User: The target is a DUF6673 domain-containing protein.

Target sequence: MRANVSGKKIDSIRVDTGVKKIEVNDEGETISLNFADQSFPARYFAMVDEFQAQQDVFRQEAEQLDREREEKKLSEYDHSRKVAAFNLKIHEFFKDRVDGLFGEGTCRKVFGDIVPSLDLYVDFINQLAPYFEKYSKERQKKLMQKYNPKRKGNV

Starting minibinder: SIREVKEALREAEEEEREAERSGGASGSRLSYLKYRRVFLLLMIDFFLEFGDDDDDEEEEEEE

Reply: Every structure here is computed, and each edit's effect is inferred from the predicted interface rather than measured.

User: What does S31T/F50L do to the binder?

Reply: It ranks worse, so the starting design remains the incumbent. Both positions lie in the binder's second helix. T31 keeps the serine's hydrogen bond to target N87 but rests against target N87 and I90 instead of F86. L50 has no lasting contact, whereas F50 lies against target F40, P41 and Y44. The pose also shifts. That largely aromatic patch may prefer a ring, though this step cannot separate the two edits.

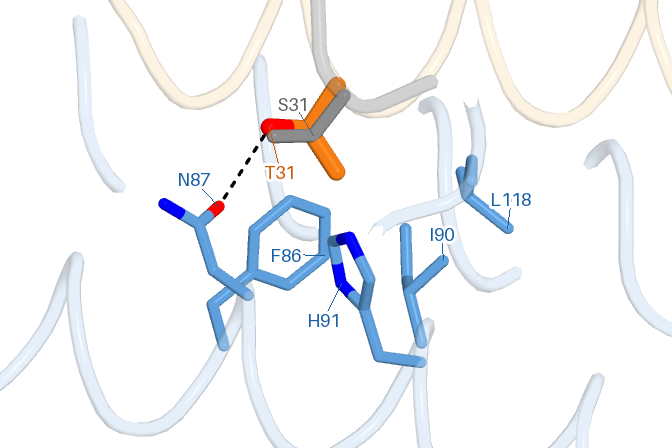
S31T, with the old side chain in gray, the new one in orange, and target F86, N87, I90, H91 and L118 in blue. Throughout, dashed lines are the polar contacts of just the one model drawn; some don't hold up in repeat predictions, and the text doesn't count them.

User: What about R37N?

Reply: Predicted affinity is far lower. Binder R37 leans on target V122, and with asparagine there the binder has no reliable placement on the target. Arginine's long stem may provide a nonpolar surface that a short amide cannot, but that contact hardly explains so large an effect.

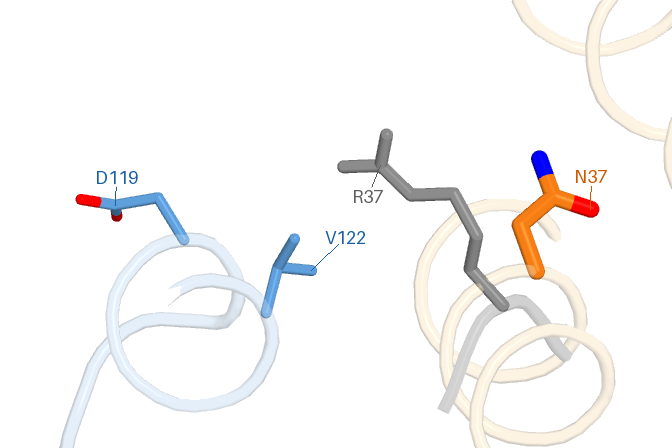
R37N with target D119 and V122.

User: How does F47Y fare?

Reply: It ranks worse. Neither ring at this second-helix position makes lasting contact with the target. Binder V38 loses its contact with target F51, but the contacts do not show how an added hydroxyl would cause that.

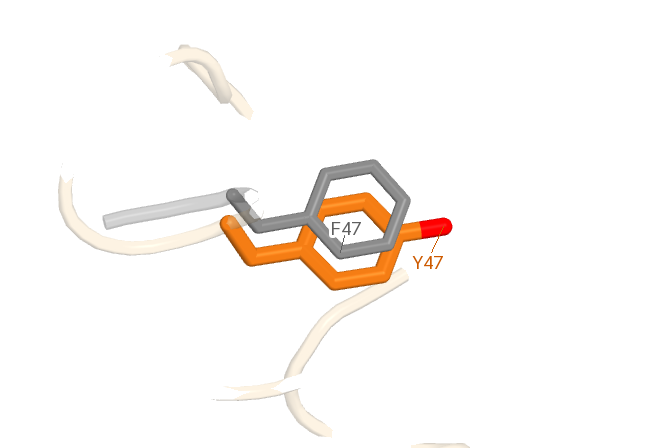
F47Y, with no target residue near enough to draw.

User: And R29I?

Reply: The modelled interaction gets weaker. Binder R29 only grazes target A62 and D66, while isoleucine settles against both and against E63. Other contacts form too, but binder S28 loses its hydrogen bond to target D66, and binder V38 parts from target F51. A hydrophobic side chain may be a poor neighbour for this acidic patch.

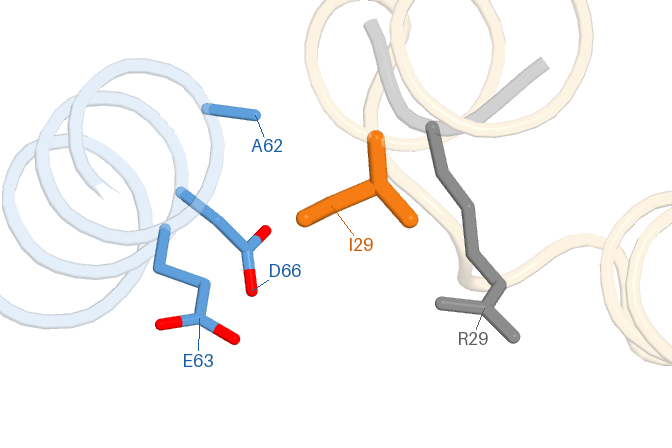
R29I beside target A62, E63 and D66.

User: What happens with D45A?

Reply: It is predicted to weaken binding greatly. Binder D45 sits against target A129 and F132, whereas alanine only brushes target I125 and A129. Contacts rearrange along the helix, with binder V38, F39 and L41 losing target F51, Q55 and N126, respectively. The aspartate has no salt bridge to lose, so its reach may matter more than its charge.

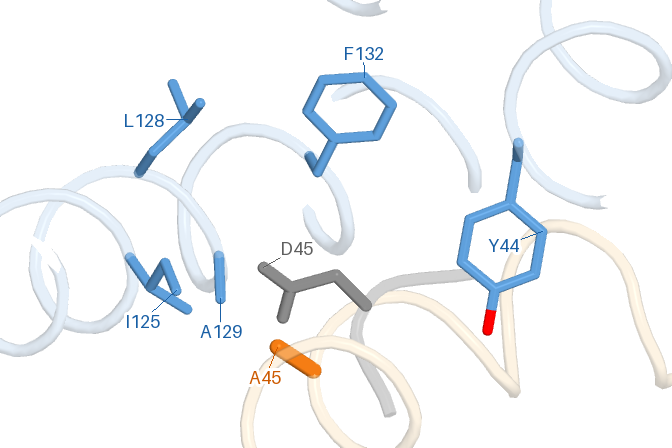
D45A with target Y44, I125, L128, A129 and F132.

User: What does A25K/F46G give?

Reply: It ranks better and becomes the incumbent, so both edits carry forward. Binder A25 has no regular partner, while K25 just reaches target R69. Glycine gives up the packing of binder F46 against target Y44 and F45, but its backbone hydrogen bonds to that tyrosine, and binder F50 picks up target F45. Removing one ring may let the other settle in, although neither edit can be credited alone.

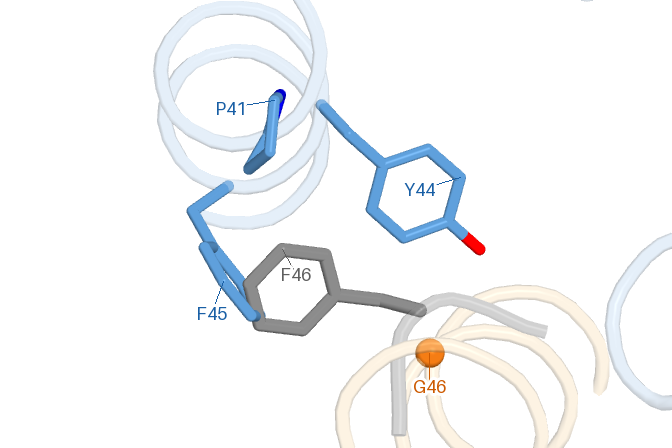
F46G with target P41, Y44 and F45.

User: How does V38I/E61D compare with that?

Reply: Predicted affinity is lower. Binder V38 nestles among target F51, F94, Y121 and V122, and isoleucine keeps only F94 and V122. Binder position 61, in the acidic tail, has no stable contact with either side chain. The extra methyl group may fit the pocket badly, but this step does not isolate it.

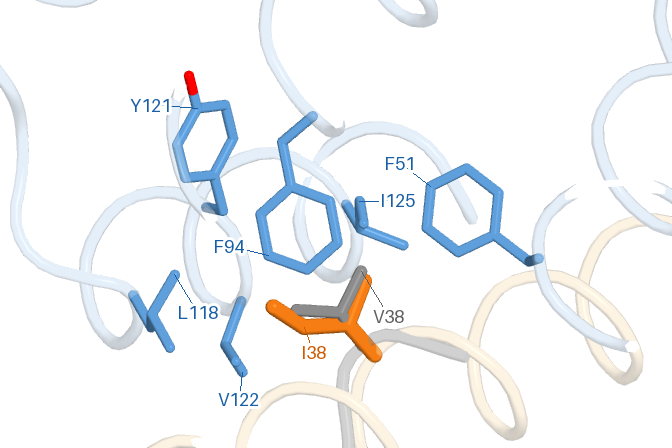
V38I among target F51, F94, L118, Y121, V122 and I125.

User: What about L41V?

Reply: This ranks worse. In the incumbent, L41 lightly touches target V122, I125 and N126, and valine reaches only the last two. Binder R37 also loses target V122, and binder V38 loses target F51 and Y121. Valine is shorter and less suited to a helix, which may unsettle its neighbours.

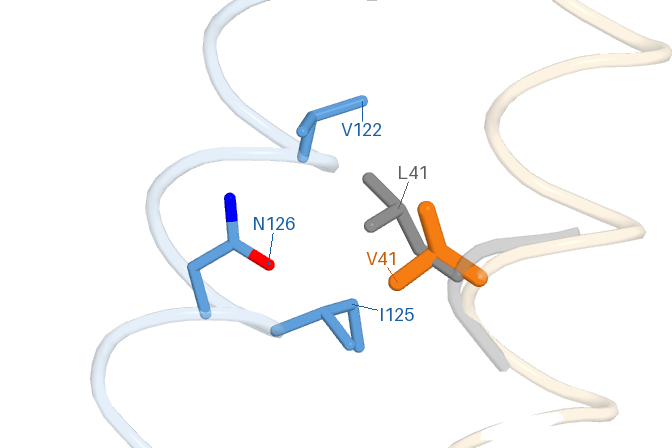
L41V with target V122, I125 and N126.

User: And G27A?

Reply: Predicted affinity is about the same, and the incumbent stays. Glycine and alanine both skim target V83 from the early part of the second helix, so the methyl group seems to be tolerated without adding anything.

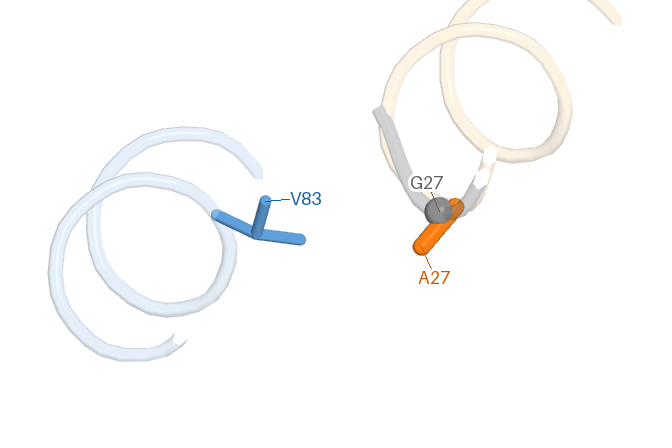
G27A near target V83.

User: What does S28G do?

Reply: The modelled interaction gets stronger, and S28G joins A25K/F46G in the incumbent. Binder S28 touches target A62, L65 and F86, with hydrogen bonds to target D66 and the A62 backbone. After the edit, the backbones of binder G28 and R29 both hydrogen bond to target D66, although binder G46 loses its bond to target Y44. Removing the side chain probably gives the carboxylate better access to backbone amides near the start of the helix.

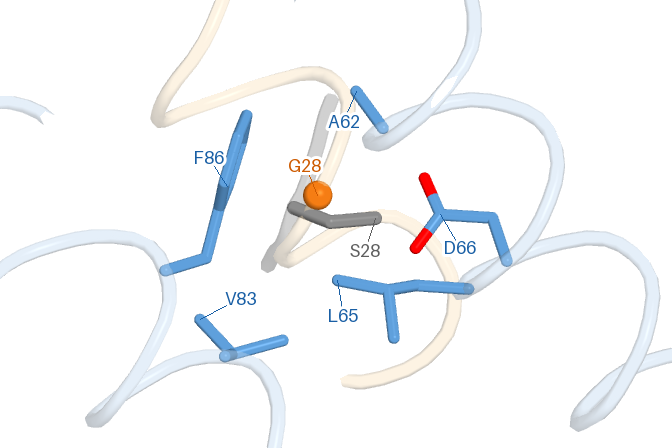
S28G with target A62, L65, D66, V83 and F86.

User: What about G28Y at that same position?

Reply: It ranks far worse. The tyrosine spreads over target A62, L65, D66, H79, K82, V83 and F86, but the backbone hydrogen bonds from binder positions 28 and 29 to target D66 disappear. The broader contact apparently cannot make up for holding the backbone away.

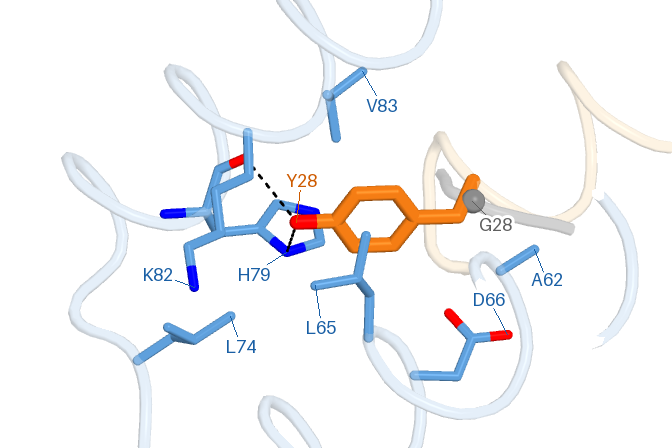
G28Y among target A62, L65, D66, H79, K82 and V83.

User: How does R29N do?

Reply: The modelled interaction is essentially unchanged, so the incumbent keeps R29. Asparagine makes the same backbone hydrogen bond to target D66. This suggests that the main chain does the work here and that the positive charge is dispensable.

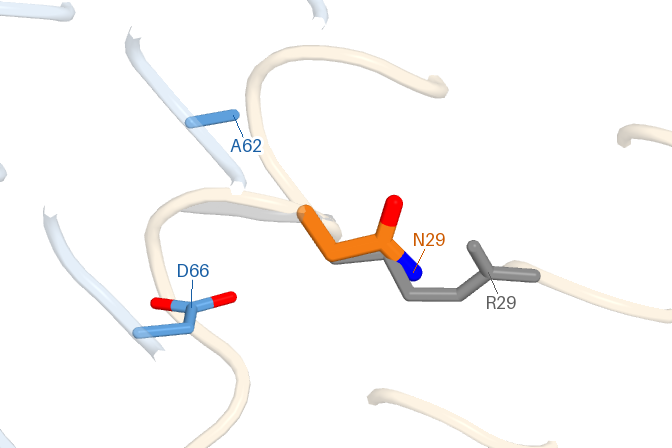
R29N beside target A62 and D66.

User: What does V38I do by itself?

Reply: It is predicted to weaken binding. Binder I38 retains target F94, Y121 and V122 but again loses F51, and binder Y32 loses a hydrogen bond to target Q55. With the edit isolated, the likely reading is that this hydrophobic pocket fits valine closely and accommodates an extra carbon poorly.

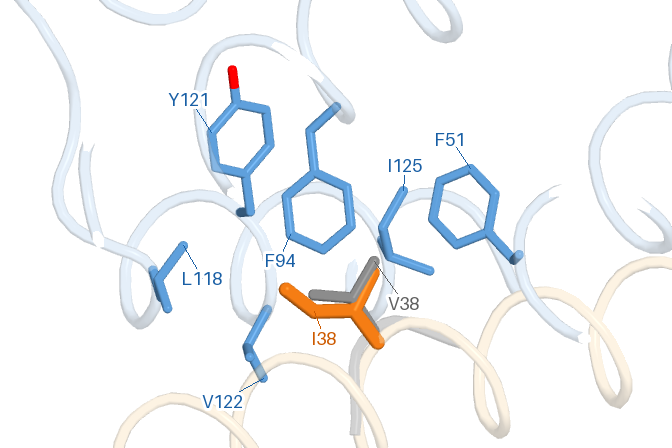
V38I with target F51, F94, L118, Y121, V122 and I125.

User: And K34F?

Reply: Predicted affinity is lower. Both side chains lie against target L118 and D119, but only lysine forms a salt bridge with the aspartate. Binder E16, in the first helix, is no longer close to the like charge of target D119, yet any relief seems too small to repay the lost pairing.

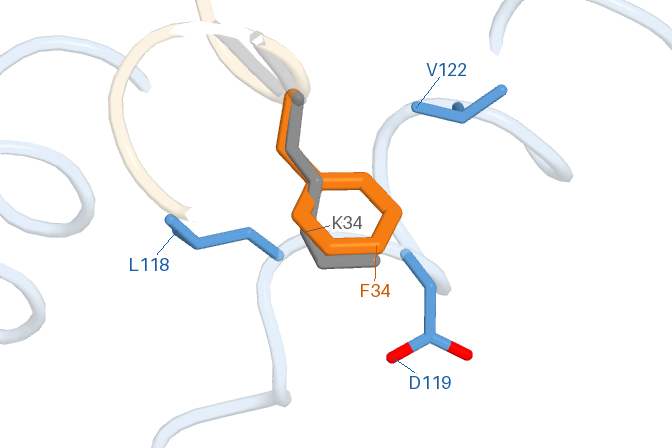
K34F with target L118, D119 and V122.

User: What comes of Y35F/L41K?

Reply: The pair ranks worse. Phenylalanine at binder position 35 keeps the tyrosine's contacts with target F51, Q55, F58, I90, F93 and F94, but lacks the hydroxyl that bonds to the target F51 backbone. Binder L41 rests on target I125 and N126, while lysine merely grazes N126. Binder D45 also loses target A129 and F132. Either the missing hydrogen bond or the exchange of a hydrophobic side chain for a charged one could be responsible.

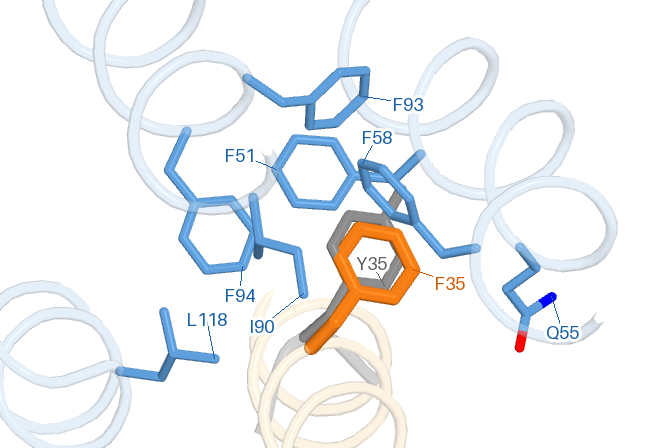
Y35F among target F51, Q55, F58, I90, F93 and F94.

User: What about R37W?

Reply: The modelled interaction gets much weaker. Tryptophan makes only glancing contact with the arginine's partner, target V122, and the pose shifts, separating binder Y32, R36 and F39 from target Q55. Together with R37N, this suggests that neither a short amide nor a bulky ring can replace arginine's flexible reach or its charge.

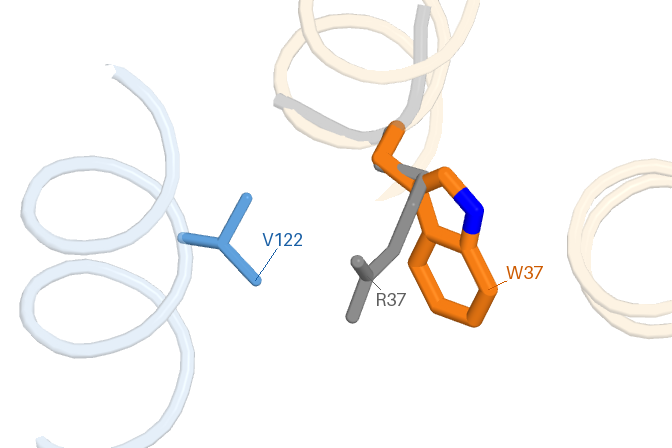
R37W beside target V122.

User: How does Y35F/F50Y turn out?

Reply: It is predicted to weaken binding. Binder position 35 again keeps its packing and loses its hydrogen bond to the target F51 backbone. Binder Y50 holds target P41, Y44 and F45 but lets go of F40. Both steps containing Y35F rank worse, which hints that the hydroxyl matters, though each includes another edit that could account for the result.

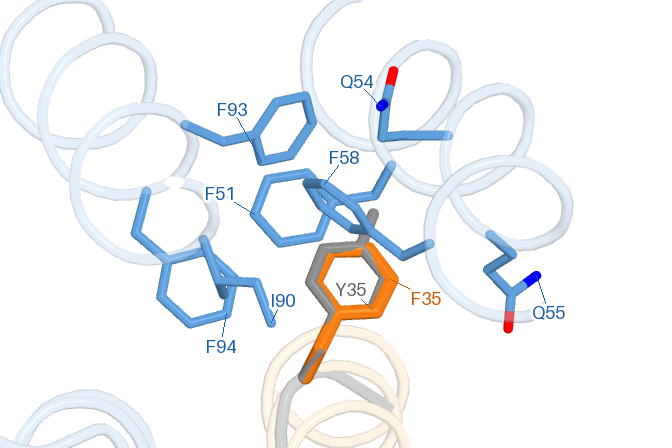
Y35F with target F51, Q54, Q55, F58, I90, F93 and F94.

User: What does G28W/E62Y do?

Reply: Predicted affinity is far lower. Binder W28 covers target A62, L65, D66, H79, V83 and F86 and makes its own hydrogen bond to D66, but the backbone bonds from binder positions 28 and 29 are gone. Position 62, in the binder's tail, has no lasting contact before or after. The resemblance to G28Y points to bulk at position 28, without ruling out a contribution from E62Y.

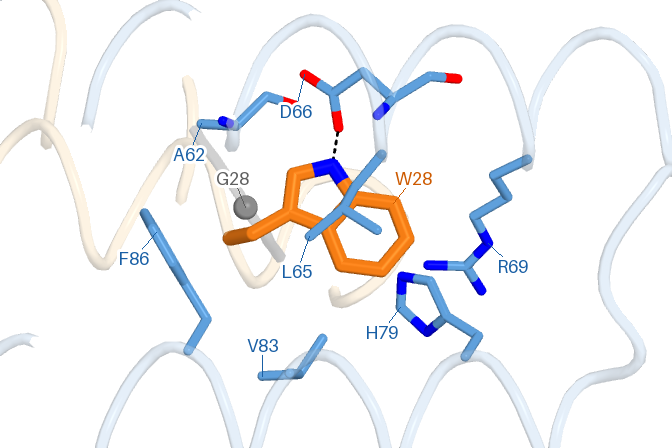
G28W among target A62, L65, D66, R69, H79, V83 and F86.

User: And E61D alone?

Reply: It ranks about level with the incumbent and is not kept. Neither acid at this tail position engages the target consistently. That fits V38I being the costly part of the earlier V38I/E61D step.

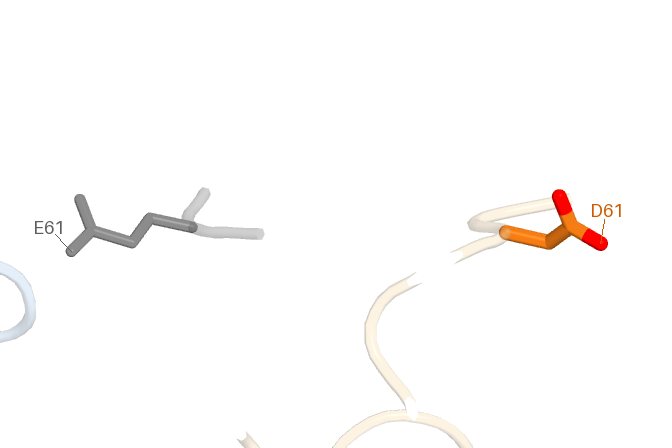
E61D, with the old binder laid onto the new pose and no target residue near enough to draw.

User: Which design ranks best overall?

Reply: The incumbent with A25K/S28G/F46G ranks far better than the start, and its interface is predicted with confidence.

Its sequence is: SIREVKEALREAEEEEREAERSGGKSGGRLSYLKYRRVFLLLMIDGFLEFGDDDDDEEEEEEE

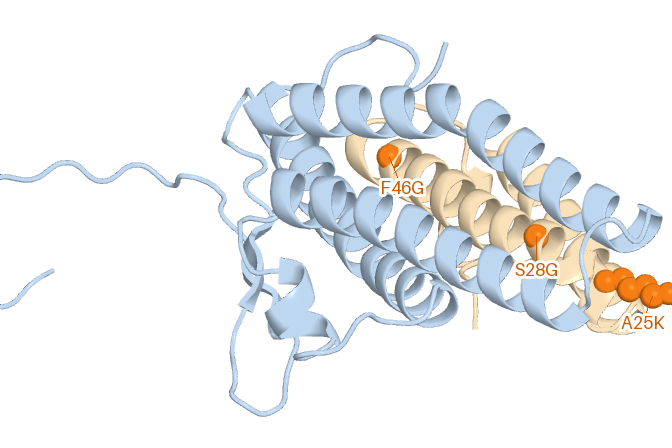
The whole final complex, with the target in pale blue, the binder in pale orange, and the side chains that differ from the start as orange spheres.

User: What does this target want from a binder?

Reply: The predictions favor a long helix laid along the target's largely hydrophobic helical surface. At its centre, they favor tyrosine at binder position 35, packing among aromatic residues and bonding to the target F51 backbone, and valine rather than isoleucine at 38. Binder Y32, F39, L41 and L42 extend that packing, though of these only L41 is varied. Alongside, they favor lysine at binder 34 to pair with target D119, arginine at binder 37 against target V122, and aspartate over alanine at binder 45 to reach target A129 and F132.

Near the start of the helix, they favor glycine at binder 28, which lets the backbone meet target D66. At the far end, they favor binder F50 on target F40, P41, Y44 and F45, with glycine at binder 46, although the evidence for both comes from paired edits.

They disfavor large rings at binder 28, isoleucine at 29, valine at 41, tyrosine at 47, and the uncharged replacements tried at 34 and 37. A side chain that touches more of this target can still lower predicted affinity, especially where it displaces hydrogen bonds to target D66.